Client: The target is an anti-sigma factor antagonist from Streptomyces: MVGEDGIRMRVEHREAGVAVVTLAGEIDTWNLPTLRESLGLLPDDGVHHLVLDLSGVEFLESGGLSVMIELYRRLHRKGGSLRLAAVPEWLRQVLETTGLEQILPAHFDVPAALAAVPTNPSSA

The starting nanobody, numbered sequentially, is: EVQLQASGGGLVQAGGSLRLSCAASRSVLRNGINGWYRQAPGKQRELVASIFENDNTLYPDSVKGRFAISRDNAENTVYLQMNSLKPEDTAVYYCNTLGRRLRIFWGQGTQVTVSS

A model of the two together, with the target as the first chain:
Amino acid sequence: MVGEDGIRMRVEHREAGVAVVTLAGEIDTWNLPTLRESLGLLPDDGVHHLVLDLSGVEFLESGGLSVMIELYRRLHRKGGSLRLAAVPEWLRQVLETTGLEQILPAHFDVPAALAAVPTNPSSA
Amino acid sequence: EVQLQASGGGLVQAGGSLRLSCAASRSVLRNGINGWYRQAPGKQRELVASIFENDNTLYPDSVKGRFAISRDNAENTVYLQMNSLKPEDTAVYYCNTLGRRLRIFWGQGTQVTVSS
């Protein structure tokens, strides 16, 4: 899949408009622009519901949260969703402390996140 | 050492407005995520506004359309404009910054009291 210094990204399309992205490694200043671009292509390519599997993320700069918010907004404008799966405890604490969990639902694992994705296609 | 100071609180009548300020001791706001939070007695601290380094903002439904967060990087200051205030907005308001490396720095709070 797509690999940059310090981070690995894999995209799995599950069903029409639904994709799982697995991220592993370190999200930092060096790879953040590439990650932002790669994730940004998914809404443009017809992905409406996206699950980010964060189980392998070892480090995250604050810009990574900004990328997630931008992705959330793009998906939300199209009637879609962004969900997080397998969020490391250190990152979960950041999300809870800042209140970001209110817009970025975090699920125990990918199957749980996928089960929460709406089963009806958006008519809007 | 990053130090944050929230100010601008006070007593205001329902329907009124207040503007809170959060000054940072260092130029750290432009590379981080800044937030305003509130805590009423006996309740958990809750987010009321956040602003990201790209100036995207986030508000819970309880204040959306009434509160606005902004940032002045030249002054190292984050603001919260609060309009159409209600008694349930009564709380101690805190600001924070989440630095680039996800370190959280909290300011001391400022009391906002909204009378009916």

How does it sit?

Consultant: Structures and binding effects here are all computed, not measured. The binder's CDR2 lies along the target's helix from Ser62 to Arg73. CDR3 meets target Leu60, Glu61, Ser62 and Val94, while framework Tyr37 rests against target Thr97 and Thr98.

Client: Characterise the effect of L98A+L102F on binding.

Consultant: Strongly unfavourable, as predicted. Both CDR3 leucines touch target Val94, and Leu102 also meets Leu60 and Ser62. With one shrunk and the other enlarged, no reliable pose emerges, and either could be responsible.

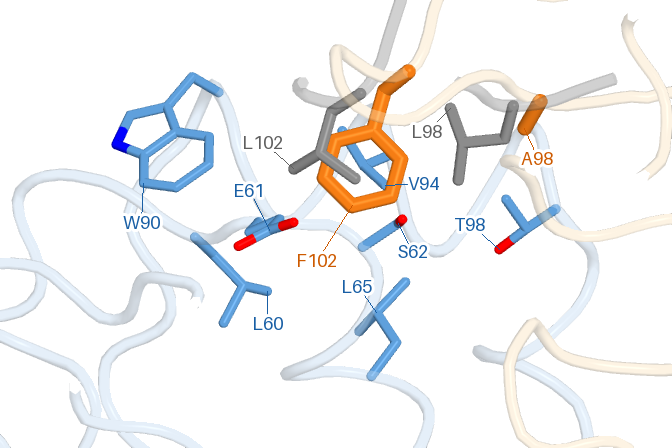
L98A+L102F near target Leu60, Ser62 and Val94, with old side chains gray, new ones orange and target residues blue. Here and below, any dashes link polar atoms that lie close in one sampled model; the description keeps to bonds found in a majority of the models.

Client: If E53D+N56D were made, would binding suffer?

Consultant: No, it is predicted to hold steady. In CDR2, Glu53 gives up hydrogen bonds to target Gly63 and Ser66, and Asp56 only grazes Arg73, where Asn56 rested. Those contacts seem dispensable, but the starting sequence remains our working design.

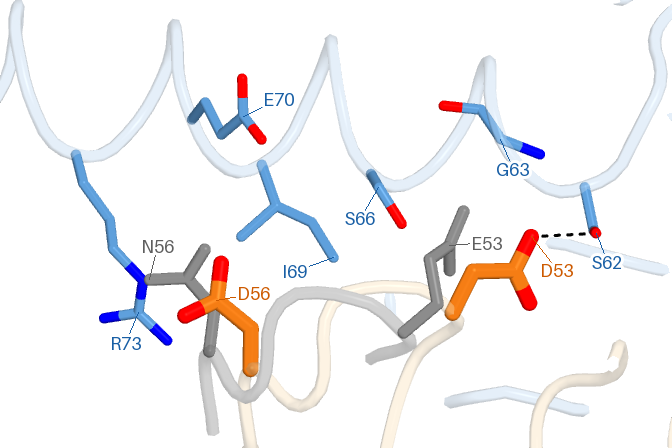
E53D+N56D beside target Gly63, Ser66 and Arg73.

Client: What's the likely effect of N56D alone?

Consultant: Likely no real change. Asp56 forms a salt bridge with target Arg73, while binder Phe52 loses touch with Ser66. Exposed charge pairs often barely repay the cost of shedding water, which may apply here. Asn56 stays.

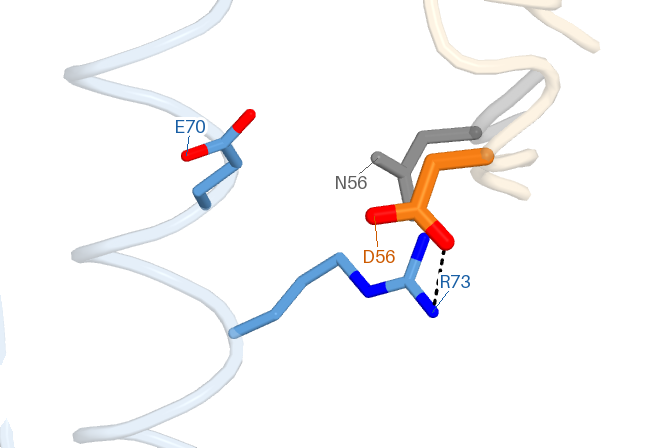
N56D with target Glu70 and Arg73.

Client: Characterise the effect of L102R.

Consultant: Very unfavourable: predicted binding falls sharply, with no dependable pose. This candidate isolates binder Leu102, suggesting that its spot between target Leu60 and Val94 needs a hydrophobic side chain of the right size.

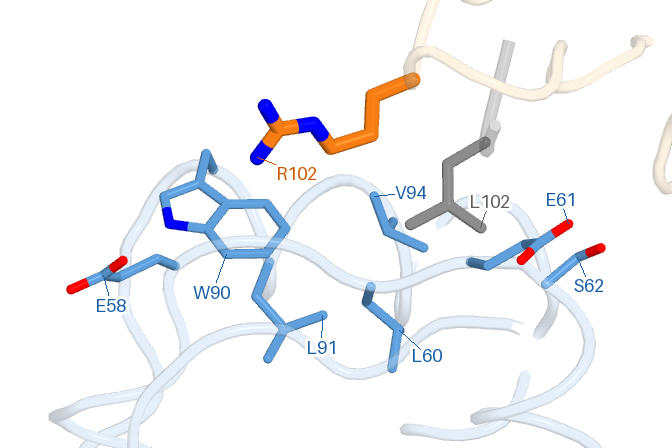
L102R among target Leu60, Glu61, Trp90 and Val94.

Client: If N54G were made, would binding suffer?

Consultant: Yes, in the prediction. CDR2's Asn54 only brushes target Ser66 and Glu70, and glycine loses even that. Contacts shift elsewhere too, with binder Phe52 leaving target Leu100 and binder Thr57 losing its hydrogen bond to Arg73. Glycine may loosen the loop.

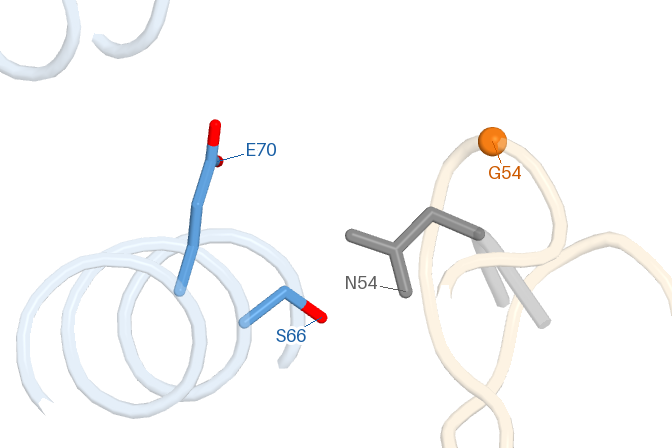
N54G near target Ser66 and Glu70.

Client: What's the likely effect of L98V+G99T?

Consultant: Likely a gain, and this becomes the working design. In CDR3, Val98 skims target Val94, Thr97 and Thr98, where leucine pressed on Val94. Thr99, like the glycine, hardly reaches target Ser62. The contacts don't explain the gain, though beta-branched residues might steady the loop's base.

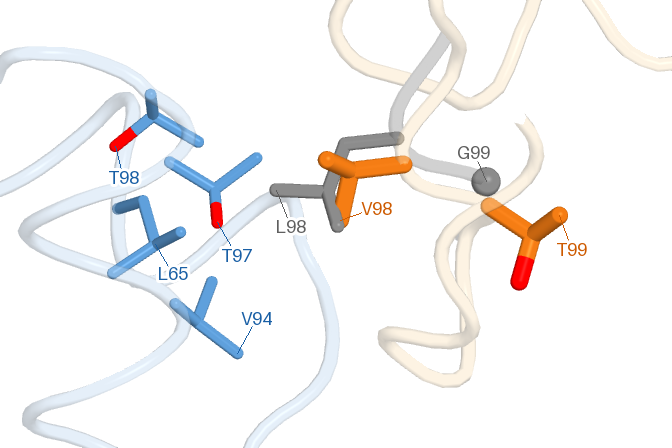
L98V+G99T with target Leu65, Val94, Thr97 and Thr98.

Client: Characterise the effect of S50R+N54D.

Consultant: Unfavourable: modelled binding suffers badly. In CDR2, Arg50 keeps serine's hydrogen bond to the backbone of target Thr98, but Asp54 loses the one Asn54 makes to Ser66 in the working design. Arginine's bulk or that lost bond could be the cause.

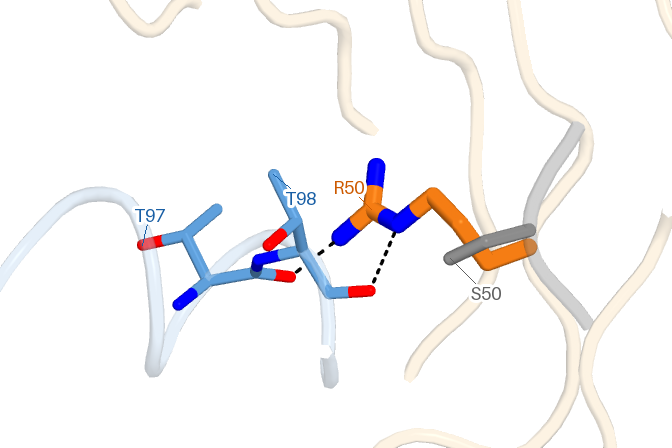
S50R beside target Thr97 and Thr98.

Client: If L58N+R101I were made, would binding suffer?

Consultant: Yes, it is expected to. Binder Leu58 covers target Ile69, Leu100 and Ile103, whereas polar asparagine merely grazes Gly99. In CDR3, Ile101 meets target Phe59 more fully than arginine does, so the uncovered hydrophobic patch is the likelier cause.

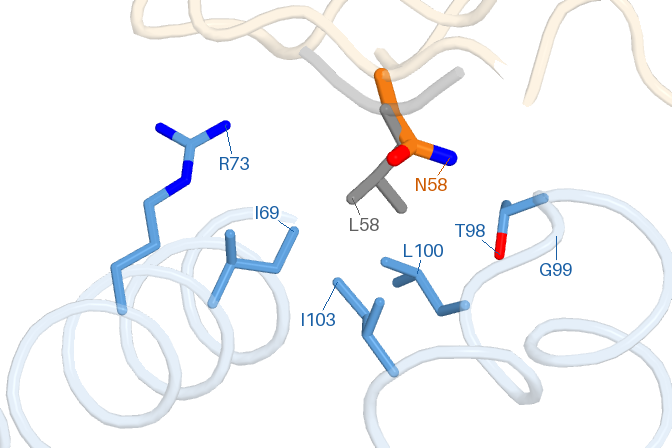
L58N facing target Ile69, Gly99, Leu100 and Ile103.

Client: What's the likely effect of N31D?

Consultant: Likely no real change, so Asn31 stays. This CDR1 residue hydrogen-bonds to target Ser62 through its backbone, which aspartate does equally well.

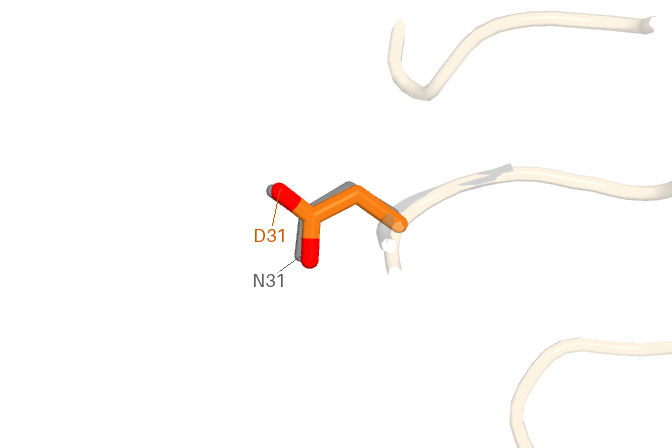
N31D, with no target residue near enough to draw.

Client: Characterise the effect of N56R+L58V.

Consultant: Unfavourable: computed binding drops. Arg56 gains a salt bridge to target Glu70 but puts positive charge beside Arg73, to which Asn56 hydrogen-bonds. The shorter Val58 no longer reaches target Leu100. Repulsion and reduced coverage may both contribute.

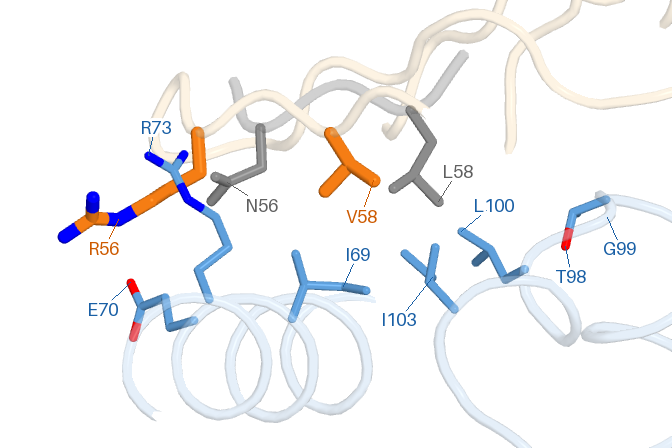
N56R+L58V with target Ile69, Glu70, Arg73 and Leu100.

Client: If F52M+I104S were made, would binding suffer?

Consultant: Yes, by the prediction. Binder Phe52 spans target Ile69, Thr98 and Leu100; methionine keeps Ile69 but slips toward Ser66. In CDR3, Ser104 scarcely reaches target Thr97, where isoleucine rests. Both replacements reduce nonpolar contact, so either may matter.

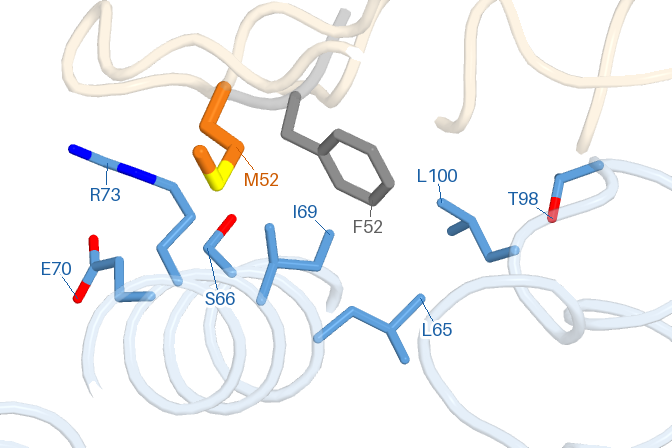
F52M near target Ser66, Ile69, Thr98 and Leu100.

Client: What's the likely effect of F52D+L102Q?

Consultant: Likely a large loss, with no credible pose. Binder Phe52 and Leu102 cover hydrophobic surface around target Ile69 and Val94, respectively. Charged or polar groups would probably lose their water there without finding good partners.

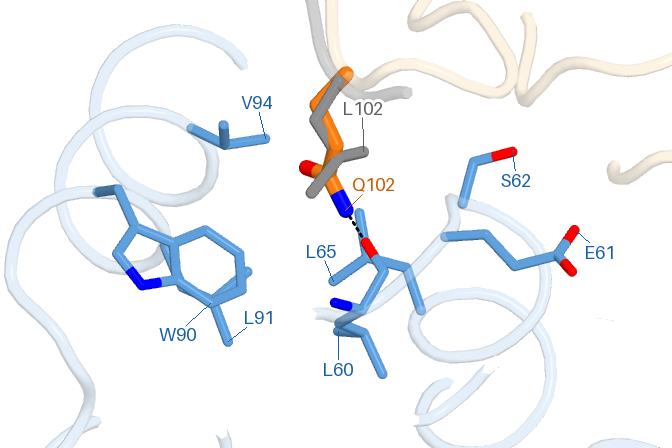
L102Q among target Leu60, Leu65, Trp90 and Val94.

Client: Characterise the effect of E53P.

Consultant: Favourable: predicted binding improves, and we carry it forward. Proline trades glutamate's hydrogen bonds to target Ser62 and Gly63 for a snug contact with Ser62. Binder Val98 settles against target Thr97 and Thr98, and binder Arg100 gains a salt bridge to Glu61. Proline may fix CDR2 in a helpful shape.

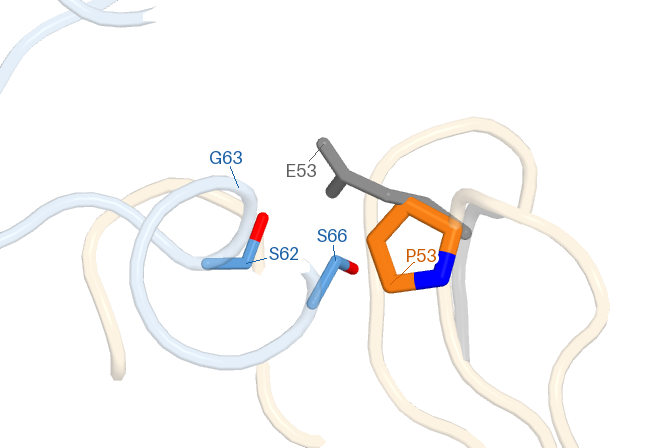
E53P beside target Ser62, Gly63 and Ser66.

Client: If V98S+R101K were made, would binding suffer?

Consultant: Yes, as modelled. Binder Ser98 retains only glancing contact with target Thr97 and Thr98, while Lys101, like arginine, just brushes Phe59. Losing valine's nonpolar fit is the more plausible cause, though it isn't isolated.

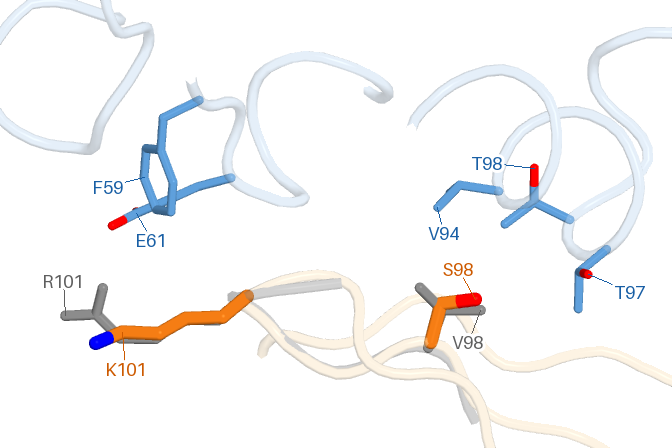
V98S+R101K with target Phe59, Val94, Thr97 and Thr98.

Client: What's the likely effect of N56D+I104L?

Consultant: Likely a loss. Asp56 again pairs with target Arg73 but leaves Ile69. Leu104 keeps target Thr97 while losing isoleucine's contacts with Gln93 and Val94, and binder Tyr37 loses its hold on Glu96 and Thr97. N56D was neutral in the starting design, so suspicion leans toward Leu104.

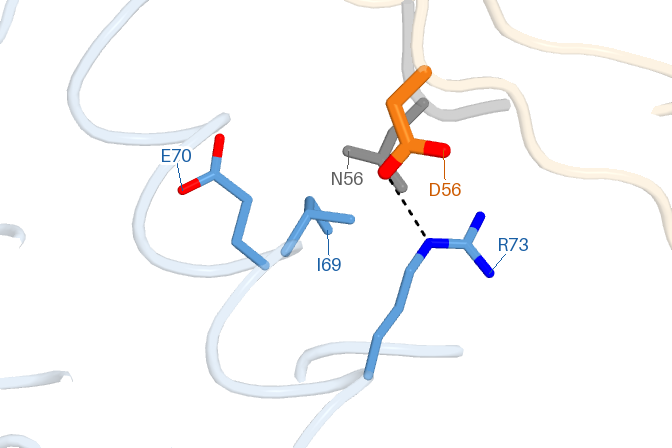
N56D near target Ile69, Glu70 and Arg73.

Client: Characterise the effect of R30K+N56F.

Consultant: Favourable: binding is predicted to improve, and both replacements are kept. CDR1 position 30 has no lasting target contact either way. Phe56 gives up asparagine's hydrogen bond but lies against target Ile69, Arg73 and Ile103, although binder Ile33 and Phe52 lose Leu65. Wider hydrophobic coverage plausibly explains the gain, but Phe56 isn't tested alone.

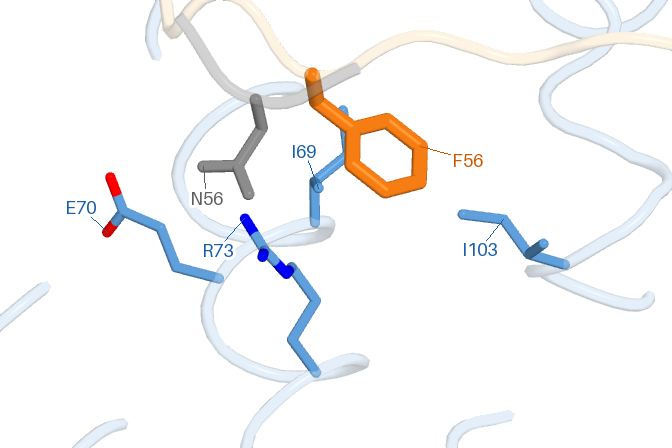
N56F against target Ile69, Arg73 and Ile103.

Client: Which design is best overall?

Consultant: The one carrying R30K+E53P+N56F+L98V+G99T, predicted to bind far better than the start, with a confidently modelled interface: EVQLQASGGGLVQAGGSLRLSCAASRSVLKNGINGWYRQAPGKQRELVASIFPNDFTLYPDSVKGRFAISRDNAENTVYLQMNSLKPEDTAVYYCNTVTRRLRIFWGQGTQVTVSS

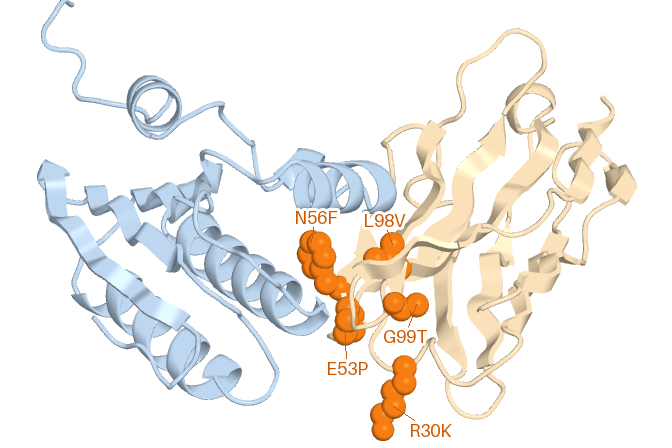
The final complex, with the target pale blue, the binder pale orange and changed side chains as orange spheres.

Client: What does this target want from a binder?

Consultant: The predictions favour hydrophobic cover in two areas. Target Ile69, Leu100 and Ile103 suit the binder's aromatic Phe52 and Phe56 together with Leu58. The stretch from target Leu60 across Val94 to Thr97 and Thr98 suits aliphatic side chains: leucine at binder position 102, and beta-branched Val98 and Ile104.

Around these, the favoured design has binder Tyr37 and Ser50 hydrogen-bonding to the target's backbone, and binder Arg100 pairing with Glu61 and bonding backbone to backbone with Ser62. In CDR2, the predictions prefer proline at 53 and keeping Asn54.

They argue against replacing binder Leu102, or putting smaller or polar residues at 52, 58 and 104, though most of that evidence comes from paired replacements. Arginine at 50 or 56 is also suspect, and adding a salt bridge to target Arg73 brings no predicted gain.